Designing an antibody Fv against archaeal Avd

The target is Avd, a diversity-generating retroelement protein from an archaeon: MLFDLKLYKETYNFLLYIYPEINKFPKSDKYSLGEDIKKTTISLMSNIVLFSKHNENTLKEADKNLELLRIYIRLSFDLKIISFKKYEVISRQLNDIGNLLGGLLKQKI

The starting binder is an antibody Fv, made of heavy-chain and light-chain variable domains: VH: QVQLVQSGAEVKKPGASVKVSCKASGYTFTGYFIHWVRQAPGQRLEWMGDIDPGNGETGYNQKFKGRVTITRDTSASTAYMELSSLRSEDTAVYYCARHGDNDEWSWGQGTLVTVSS VL: DIVMTQSPLSLPVTPGEPASISCRSRQSFGDPSMSLLFAWYLQKPGQSPQLLIYKVSDRFSGVPDRFSGSGSGTDFTLKISRVEAEDVGVYYCFQLMQDPYTFGGGTKLEIK

This is the structural model for those sequences.
Amino acid sequence: MLFDLKLYKETYNFLLYIYPEINKFPKSDKYSLGEDIKKTTISLMSNIVLFSKHNENTLKEADKNLELLRIYIRLSFDLKIISFKKYEVISRQLNDIGNLLGGLLKQKI
Amino acid sequence: QVQLVQSGAEVKKPGASVKVSCKASGYTFTGYFIHWVRQAPGQRLEWMGDIDPGNGETGYNQKFKGRVTITRDTSASTAYMELSSLRSEDTAVYYCARHGDNDEWSWGQGTLVTVSS
Amino acid sequence: DIVMTQSPLSLPVTPGEPASISCRSRQSFGDPSMSLLFAWYLQKPGQSPQLLIYKVSDRFSGVPDRFSGSGSGTDFTLKISRVEAEDVGVYYCFQLMQDPYTFGGGTKLEIK
């Protein structure tokens, strides 16, 4: 049920991908921008769980979390913390999550 | 610091396969993409494909799709490129390269593969 | 595929003289809101390619300041203000924005 939700699975896989990448950040960025990325991803996951398991109206908050993540990842690239190749891979993962989230948001209207 | 050491030169007959290794050192192997590039005598450099060693995901130049397989062994910090159904025009030097954080590449020494009958 | 066309194909230069190498793509590529990942490599005889310039104009560590890169859109240029004997080899442009990644045909720089 929760683990069968594709949005949940893709978001969890993103967590598994991004945590090692953040651990490689320079120390000053790891505990600032890197921490914001972790917190916002966890918030995204929490909002998906609350929607799915507790029937809470949290999908718009999840969409806000995703918008912030796109900005943080672009900033990580612009600050030369991550390569373009890594930025491209991460951006594709966030786009996949966004497509799934957008589909659910349309159903709720 | 960053070092990529490739396997030695190979001589193959048409129709055979070749597998070139690329042993990485001086960095966290799983954190950086590895690219494969070849250069036939007197020709331009040609990108063949890449691998994310962390999860094993690959991307290939369509020109080589179906004949090239890129793999890795994380316990040995080694990437591999295998090219099948070899032809004489596959005679080239084959390079691996590490994709650094600032988009710079660090190259291996190259491996000459000669395909002749 | 993005075809990268270099000119000239052969560039004989007297030591101490400037050199200029052009690279042109048939069409613009990459996201216009992002830095273009465009690089120049030198390949000396019998050696692996050496990075000279990345991100259009950034010199790689240890590259002398007589090397400079510029360009935008479809047109890119590598300049050497004063050619030295160790600069001989084949120069390649390279784009890293759009799969498949592609190299130019090369420009052979020779001492005259």
């Amino acid at each position: 049920m929760l683990f069968d939700l594709k949005l949940y699975k893709e978001t969890y896989n993103f967590l598994l991908y991004i945590y090692p990448e953040i651990n490689k950040f320079p120390k000053s960025d790891k505990y600032s921008l890197g921490e914001d990325i972790k917190k916002t991803t966890i918030s995204l996951m929490s909002n998906i769980v609350l929607f799915s398991k507790h029937n809470e109206n949290t999908l718009k908050e999840a969409d806000k979390n995703l918008e912030l993540l796109r900005i943080y990842i672009r900033l990580s690239f612009d600050l030369k913390i991550i390569s373009f190749k890594k930025y491209e891979v991460i951006s594709r993962q966030l786009n996949d999550i966004g497509n799934l989230l957008g589909g659910l948001l349309k159903q709720k209207i | 610091q960053v070092q990529l050491v490739q396997s030695g030169a190979e001589v193959k007959k048409p129709g055979a396969s070749v597998k070139v290794s690329c042993k990485a050192s001086g960095y966290t192997f799983t954190g950086y993409f590895i690219h494969w590039v070849r250069q036939a005598p007197g020709q331009r450099l040609e990108w063949m494909g890449d691998i994310d060693p962390g999860n094993g995901e690959t991307g290939y130049n369509q020109k080589f799709k179906g004949r090239v397989t890129i793999t890795r062994d994380t316990s040995a910090s080694t990437a591999y490129m295998e090219l099948s159904s070899l032809r004489s025009e596959d005679t080239a030097v084959y390079y691996c390269a590490r994709h650094g954080d600032n988009d710079e590449w660090s190259w291996g020494q190259g491996t000459l593969v000669t395909v002749s009958s | 595929d993005i075809v990268m066309t270099q000119s000239p194909l052969s560039l004989p230069v007297t030591p101490g003289e400037p050199a200029s190498i052009s690279c042109r793509s048939r069409q613009s590529f990459g996201d216009p809101s992002m830095s273009l990942l465009f690089a120049w490599y030198l390949q000396k005889p019998g050696q692996s390619p050496q990075l000279l310039i990345y991100k259009v104009s950034d010199r790689f560590s240890g590259v002398p300041d007589r090397f400079s890169g510029s360009g935008s859109g479809t047109d890119f240029t590598l300049k050497i203000s004063r050619v030295e004997a160790e600069d001989v080899g084949v120069y390649y442009c390279f784009q890293l924005m759009q799969d498949p990644y592609t190299f130019g045909g090369g420009t052979k720089l020779e001492i005259k």

Residues are numbered sequentially along each chain. All structures and binding effects here are model predictions, and experiments could show something different.

The site on Avd includes a helical stretch with Tyr17 and Lys24, and a second stretch running from Arg74 through a short loop (Lys80 to Ser83) into the helix bearing Phe84, Lys85, Lys86, Tyr87 and Val89. It mixes positive charges with aromatic surfaces. Each design is built on the current lead, which at first is the starting Fv.

A first look at heavy-chain D50E with heavy-chain D101E predicts much weaker binding, with no reliable bound arrangement. In the current lead, Asp50 forms a salt bridge with target Lys85, and the backbone of Asp101 hydrogen-bonds to that of target Ser83. Glutamate keeps the charge but adds a carbon, so the extra reach may be hard to accommodate. Either change could be responsible, and both are dropped.

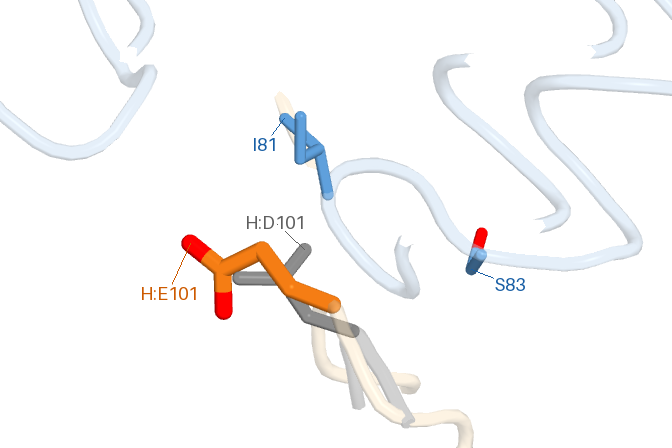
Heavy-chain D101E beside target Ile81 and Ser83, with the old side chain gray, the new one orange and target residues blue. These views use one predicted model apiece and draw its polar contacts as dashes; the description keeps to bonds found in a majority of the models.

In silico, the heavy-chain N102R variant's affinity improves over the current lead. Asn102, in CDR-H3, only grazes target Lys80, whereas the longer arginine packs against it. Elsewhere, heavy-chain Glu57 gains a salt bridge with target Arg92, and a like-charge encounter between light-chain Lys55 and Lys80 disappears, though light-chain Met97 loses its contact with target Phe84. Since arginine and lysine are both positive, the benefit probably comes from packing or these wider adjustments. This design becomes the current lead.

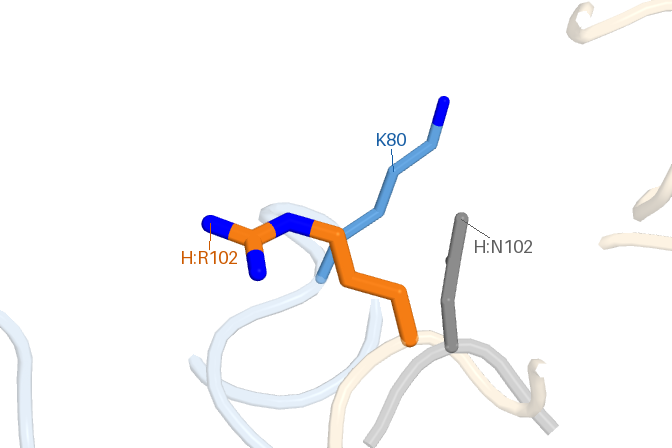
Heavy-chain N102R beside target Lys80.

The heavy-chain D52P mutant should bind far less avidly than the current lead, and the model cannot place it with confidence. Asp52, in CDR-H2, hydrogen-bonds to target Tyr17 and at this stage also pairs with target Lys86. Proline can do neither, and its ring may distort the loop as well. Asp52 stays.

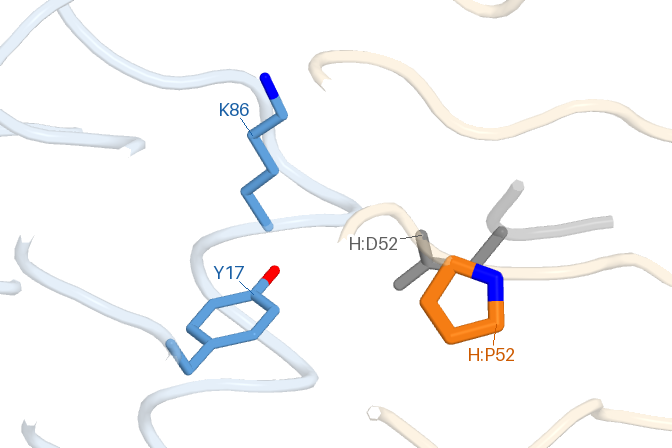
Heavy-chain D52P with target Tyr17 and Lys86.

Consider heavy-chain G31N together with light-chain K55M. Predicted affinity falls sharply relative to the current lead, and no dependable complex emerges. Gly31, in CDR-H1, hydrogen-bonds through its backbone to target Lys24, while Lys55, in CDR-L2, now rests against target Lys80. Adding a side chain at 31 might disturb that backbone, and methionine at 55 removes a charge, but the two effects cannot be separated. Neither change is kept.

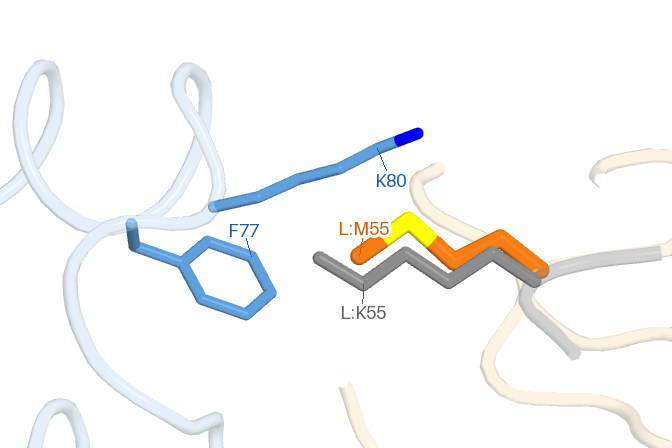
Light-chain K55M, overlaid on the earlier pose, with target Phe77 and Lys80.

The modelled consequence of heavy-chain F33I is greatly weakened binding, without a convincing docked structure. Phe33, in CDR-H1, lies against target Lys85, Lys86 and Val89. Lysine has a long hydrocarbon stem that can pack on a flat ring. Isoleucine is hydrophobic too, but it is smaller and branched, and probably cannot cover the same surface. Phe33 is retained.

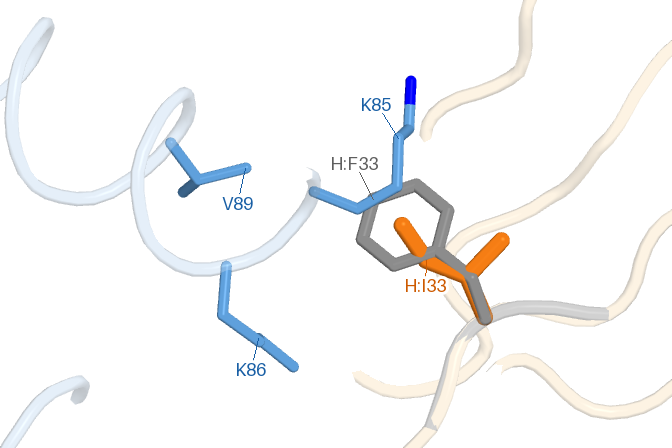
Heavy-chain F33I, overlaid on the earlier pose, with target Lys85, Lys86 and Val89.

The binder bearing heavy-chain I34M and light-chain L36T is expected to engage Avd more tightly than the current lead does. Neither position touches the target consistently, before or after. The salt bridge from heavy-chain Glu57 to target Arg92 actually disappears, as does the packing of light-chain Lys55 on target Lys80, so the contacts do not explain the gain. The changes may influence how CDR-H1 and CDR-L1 sit, though neither can be credited alone. Both go into the current lead.

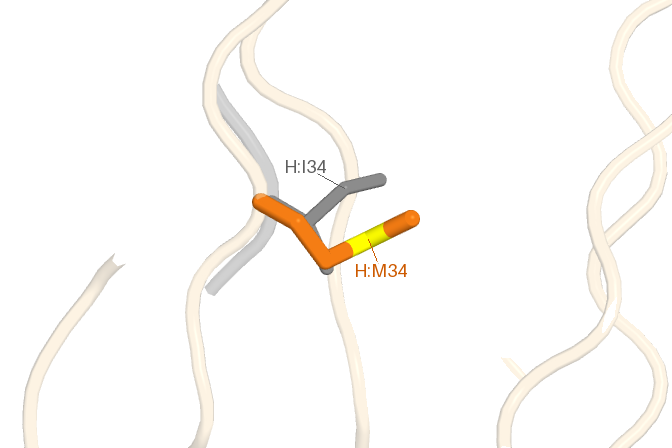
Heavy-chain I34M, with no target residue near enough to be drawn.

A quick assessment of heavy-chain H99Q suggests that it badly hurts predicted binding, leaving the complex uncertain. His99, at the base of CDR-H3, only brushes target Ser83 and Lys85 in the current lead. Such light contact hardly accounts for so large a loss. The ring may fill a space or support the loop in a way that flexible glutamine cannot. The change is discarded.

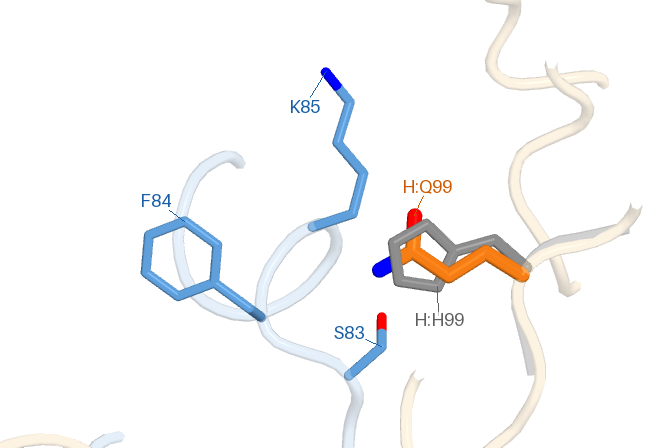
Heavy-chain H99Q, overlaid on the earlier pose, with target Ser83, Phe84 and Lys85.

In the calculations, the heavy-chain H99E variant's affinity declines steeply against the current lead, again with no trustworthy placement. An acid near target Lys85 looks attractive on paper, but that lysine already has heavy-chain Asp50 as a partner. Since neutral glutamine and charged glutamate both fare poorly, loss of the histidine ring is a likelier explanation than charge. His99 stays.

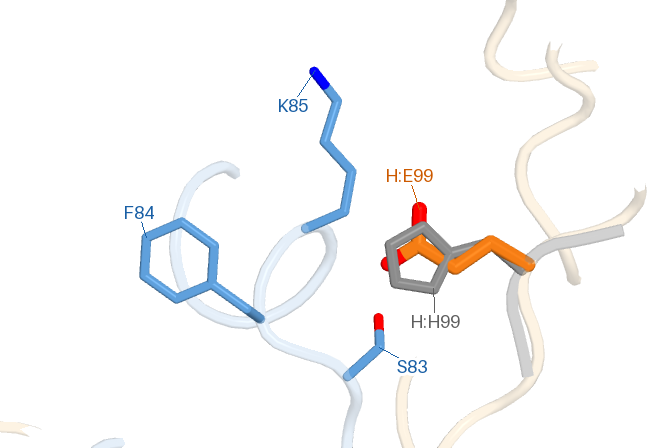
Heavy-chain H99E with target Ser83, Phe84 and Lys85.

The heavy-chain D52N mutant should bind less avidly than the current lead. Asparagine is nearly the same shape as aspartate, yet it loses the hydrogen bond to target Tyr17 and just skims target Val89. Other contacts shift too. Heavy-chain Asp101 trades its salt bridge with target Lys24 for one with Lys86, heavy-chain Gly31 gains a backbone hydrogen bond to Lys86, and heavy-chain Phe33 leaves that lysine. Light-chain Lys55 returns to target Lys80.

Taken with the proline result, this suggests that the charged carboxylate, a stronger hydrogen-bond acceptor than an amide, helps hold CDR-H2 against Tyr17. Asp52 is kept.

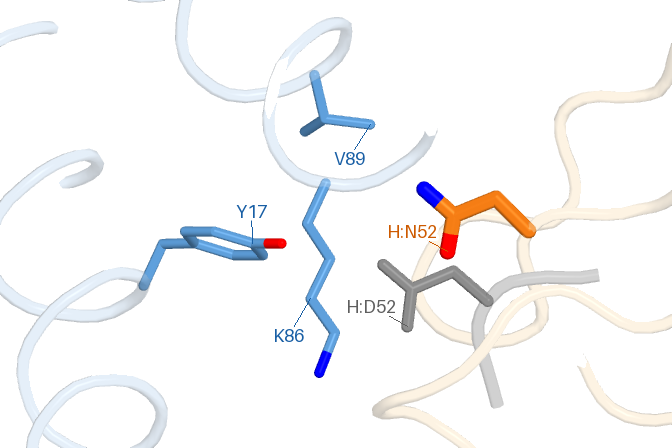
Heavy-chain D52N with target Tyr17, Lys86 and Val89.

Take light-chain D58Y with light-chain Y101P. Relative to the current lead, computed affinity is lowered. In CDR-L2, the salt bridge from Asp58 to target Lys80 gives way to tyrosine packing. In CDR-L3, the hydrogen bond from Tyr101 to target Lys85 is lost, and proline makes no lasting contact. Two lysines thus lose polar partners, which plausibly explains the decline, although each change's share is unknown. Both are set aside.

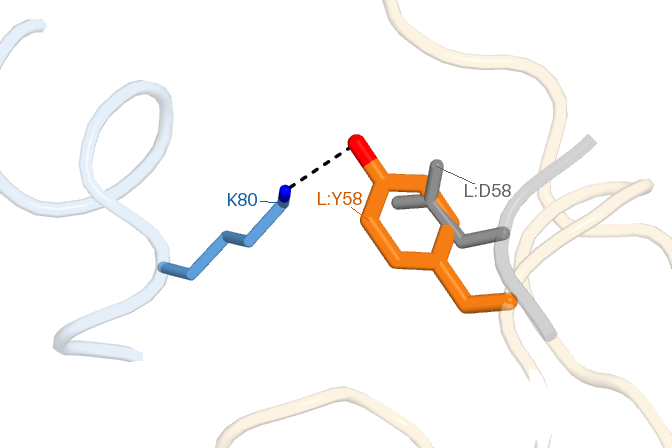
Light-chain D58Y beside target Lys80.

The predicted consequence of heavy-chain N55T is roughly preserved binding. Asn55, in CDR-H2, makes only glancing contact with target Tyr17, while threonine packs against it, perhaps using its methyl group. That added contact brings no clear benefit, suggesting that this position accepts either small polar residue. The current lead keeps Asn55.

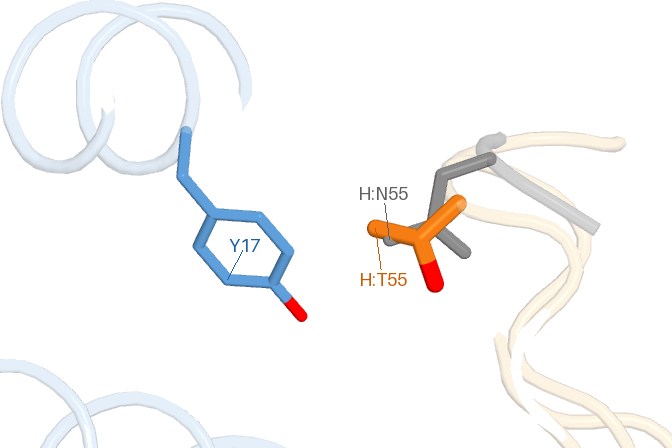
Heavy-chain N55T beside target Tyr17.

The binder bearing heavy-chain F33L and heavy-chain R102N is predicted to engage Avd far less tightly than the current lead does, and its position on the target is unresolved. Phe33 was packing on target Lys85, Lys86 and Val89, while Arg102 by now has only marginal contact with target Lys80. The reversion may cost something, but the starting Fv docks with Asn102 in place. Given the isoleucine result, losing the aromatic ring at 33 is the stronger suspect, though this pair does not isolate it. Neither change is carried forward.

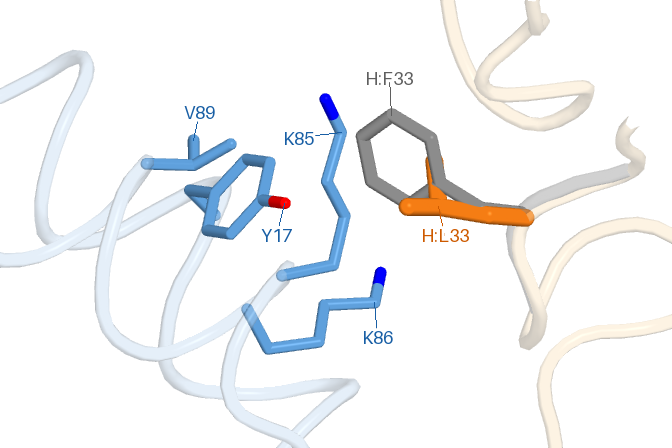
Heavy-chain F33L, overlaid on the earlier pose, with target Tyr17, Lys85, Lys86 and Val89.

On a quick pass, heavy-chain G54Q seems to help predicted binding. Gly54, in CDR-H2, has no side chain and no persistent target contact. Glutamine reaches target Tyr17 and packs against it, and heavy-chain Asp52 now packs on that tyrosine as well as hydrogen-bonding to it. The new side chain probably fills unused space around the ring while keeping a polar tip suited to an exposed edge. This design becomes the current lead.

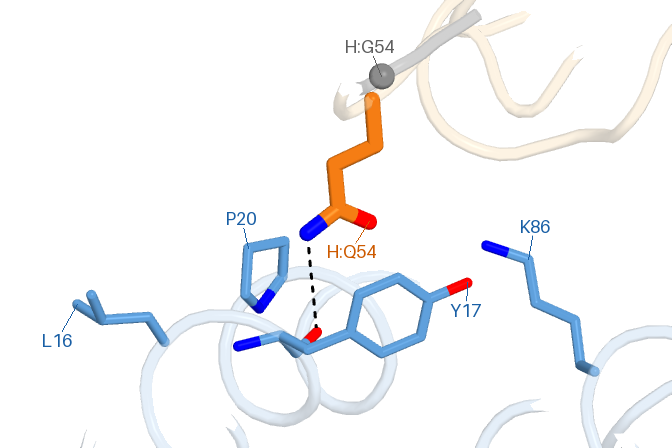
Heavy-chain G54Q with target Leu16, Tyr17, Pro20 and Lys86.

In silico, the light-chain M34I variant's affinity is about on par with the current lead. Met34, in CDR-L1, lies against target Phe77, Phe84 and Tyr87. The shorter isoleucine keeps both phenylalanines but loses Tyr87. Hydrophobic cover of the two phenylalanines may therefore be enough here. Met34 remains.

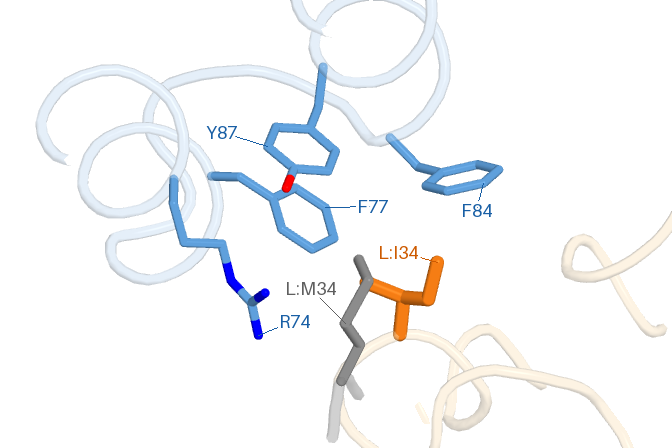
Light-chain M34I with target Arg74, Phe77, Phe84 and Tyr87.

The heavy-chain D103Y mutant should bind much less avidly than the current lead, and no credible binding mode is found. Asp103, in CDR-H3, fits against target Ser83 and Phe84 and hydrogen-bonds to the Phe84 backbone. A compact carboxylate suits an exposed backbone amide, whereas a bulky tyrosine probably breaks that bond and crowds the loop. Asp103 stays.

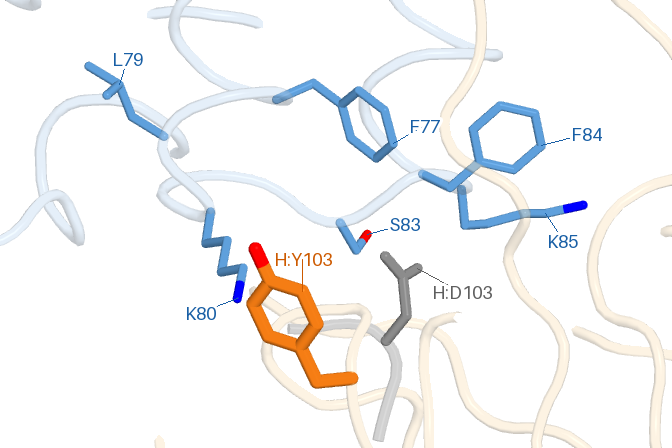
Heavy-chain D103Y, overlaid on the earlier pose, with target Phe77, Leu79, Lys80, Ser83, Phe84 and Lys85.

The best design overall carries heavy-chain I34M, G54Q and N102R with light-chain L36T. It is predicted to bind far better than the starting Fv, with a confidently modelled interface: VH: QVQLVQSGAEVKKPGASVKVSCKASGYTFTGYFMHWVRQAPGQRLEWMGDIDPQNGETGYNQKFKGRVTITRDTSASTAYMELSSLRSEDTAVYYCARHGDRDEWSWGQGTLVTVSS VL: DIVMTQSPLSLPVTPGEPASISCRSRQSFGDPSMSTLFAWYLQKPGQSPQLLIYKVSDRFSGVPDRFSGSGSGTDFTLKISRVEAEDVGVYYCFQLMQDPYTFGGGTKLEIK

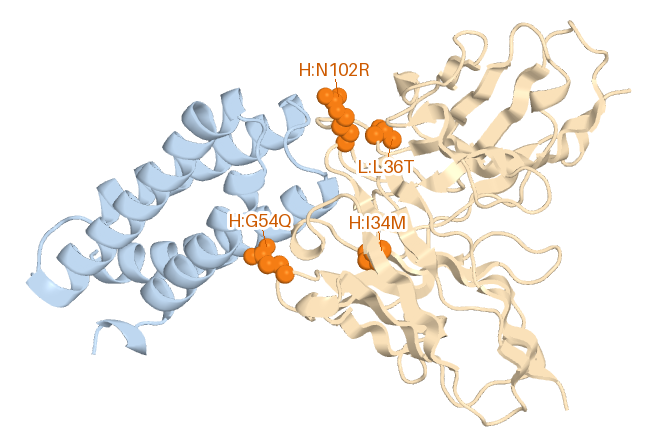
The whole final complex, with the target pale blue, the binder pale orange and side chains that differ from the start as orange spheres.

The predictions favor a binder that gives Avd's lysines polar partners and covers its aromatic rings. On the heavy chain, they favor aromatic Phe33 against target Lys85, Lys86 and Val89, histidine at 99, and short acids at 52 and 103 for target Tyr17 and the Phe84 backbone. Gln54 adds useful packing on Tyr17. Arg102 is favored when introduced, as is the pair of heavy-chain Met34 and light-chain Thr36, although none makes a firm final contact. Light-chain 34 accepts either methionine or isoleucine against target Phe77 and Phe84.

Evidence from paired changes is less direct, but it favors keeping heavy-chain Gly31 and Asp101 at target Lys24, heavy-chain Asp50 and light-chain Tyr101 at Lys85, and light-chain Asp58 at Lys80. The predictions argue against replacing the rings at heavy-chain 33 and 99, removing the acid at 52, or adding bulk at 103. Even conservative changes can be costly at these central positions, so the edge around Tyr17 looks the more promising place to add contact.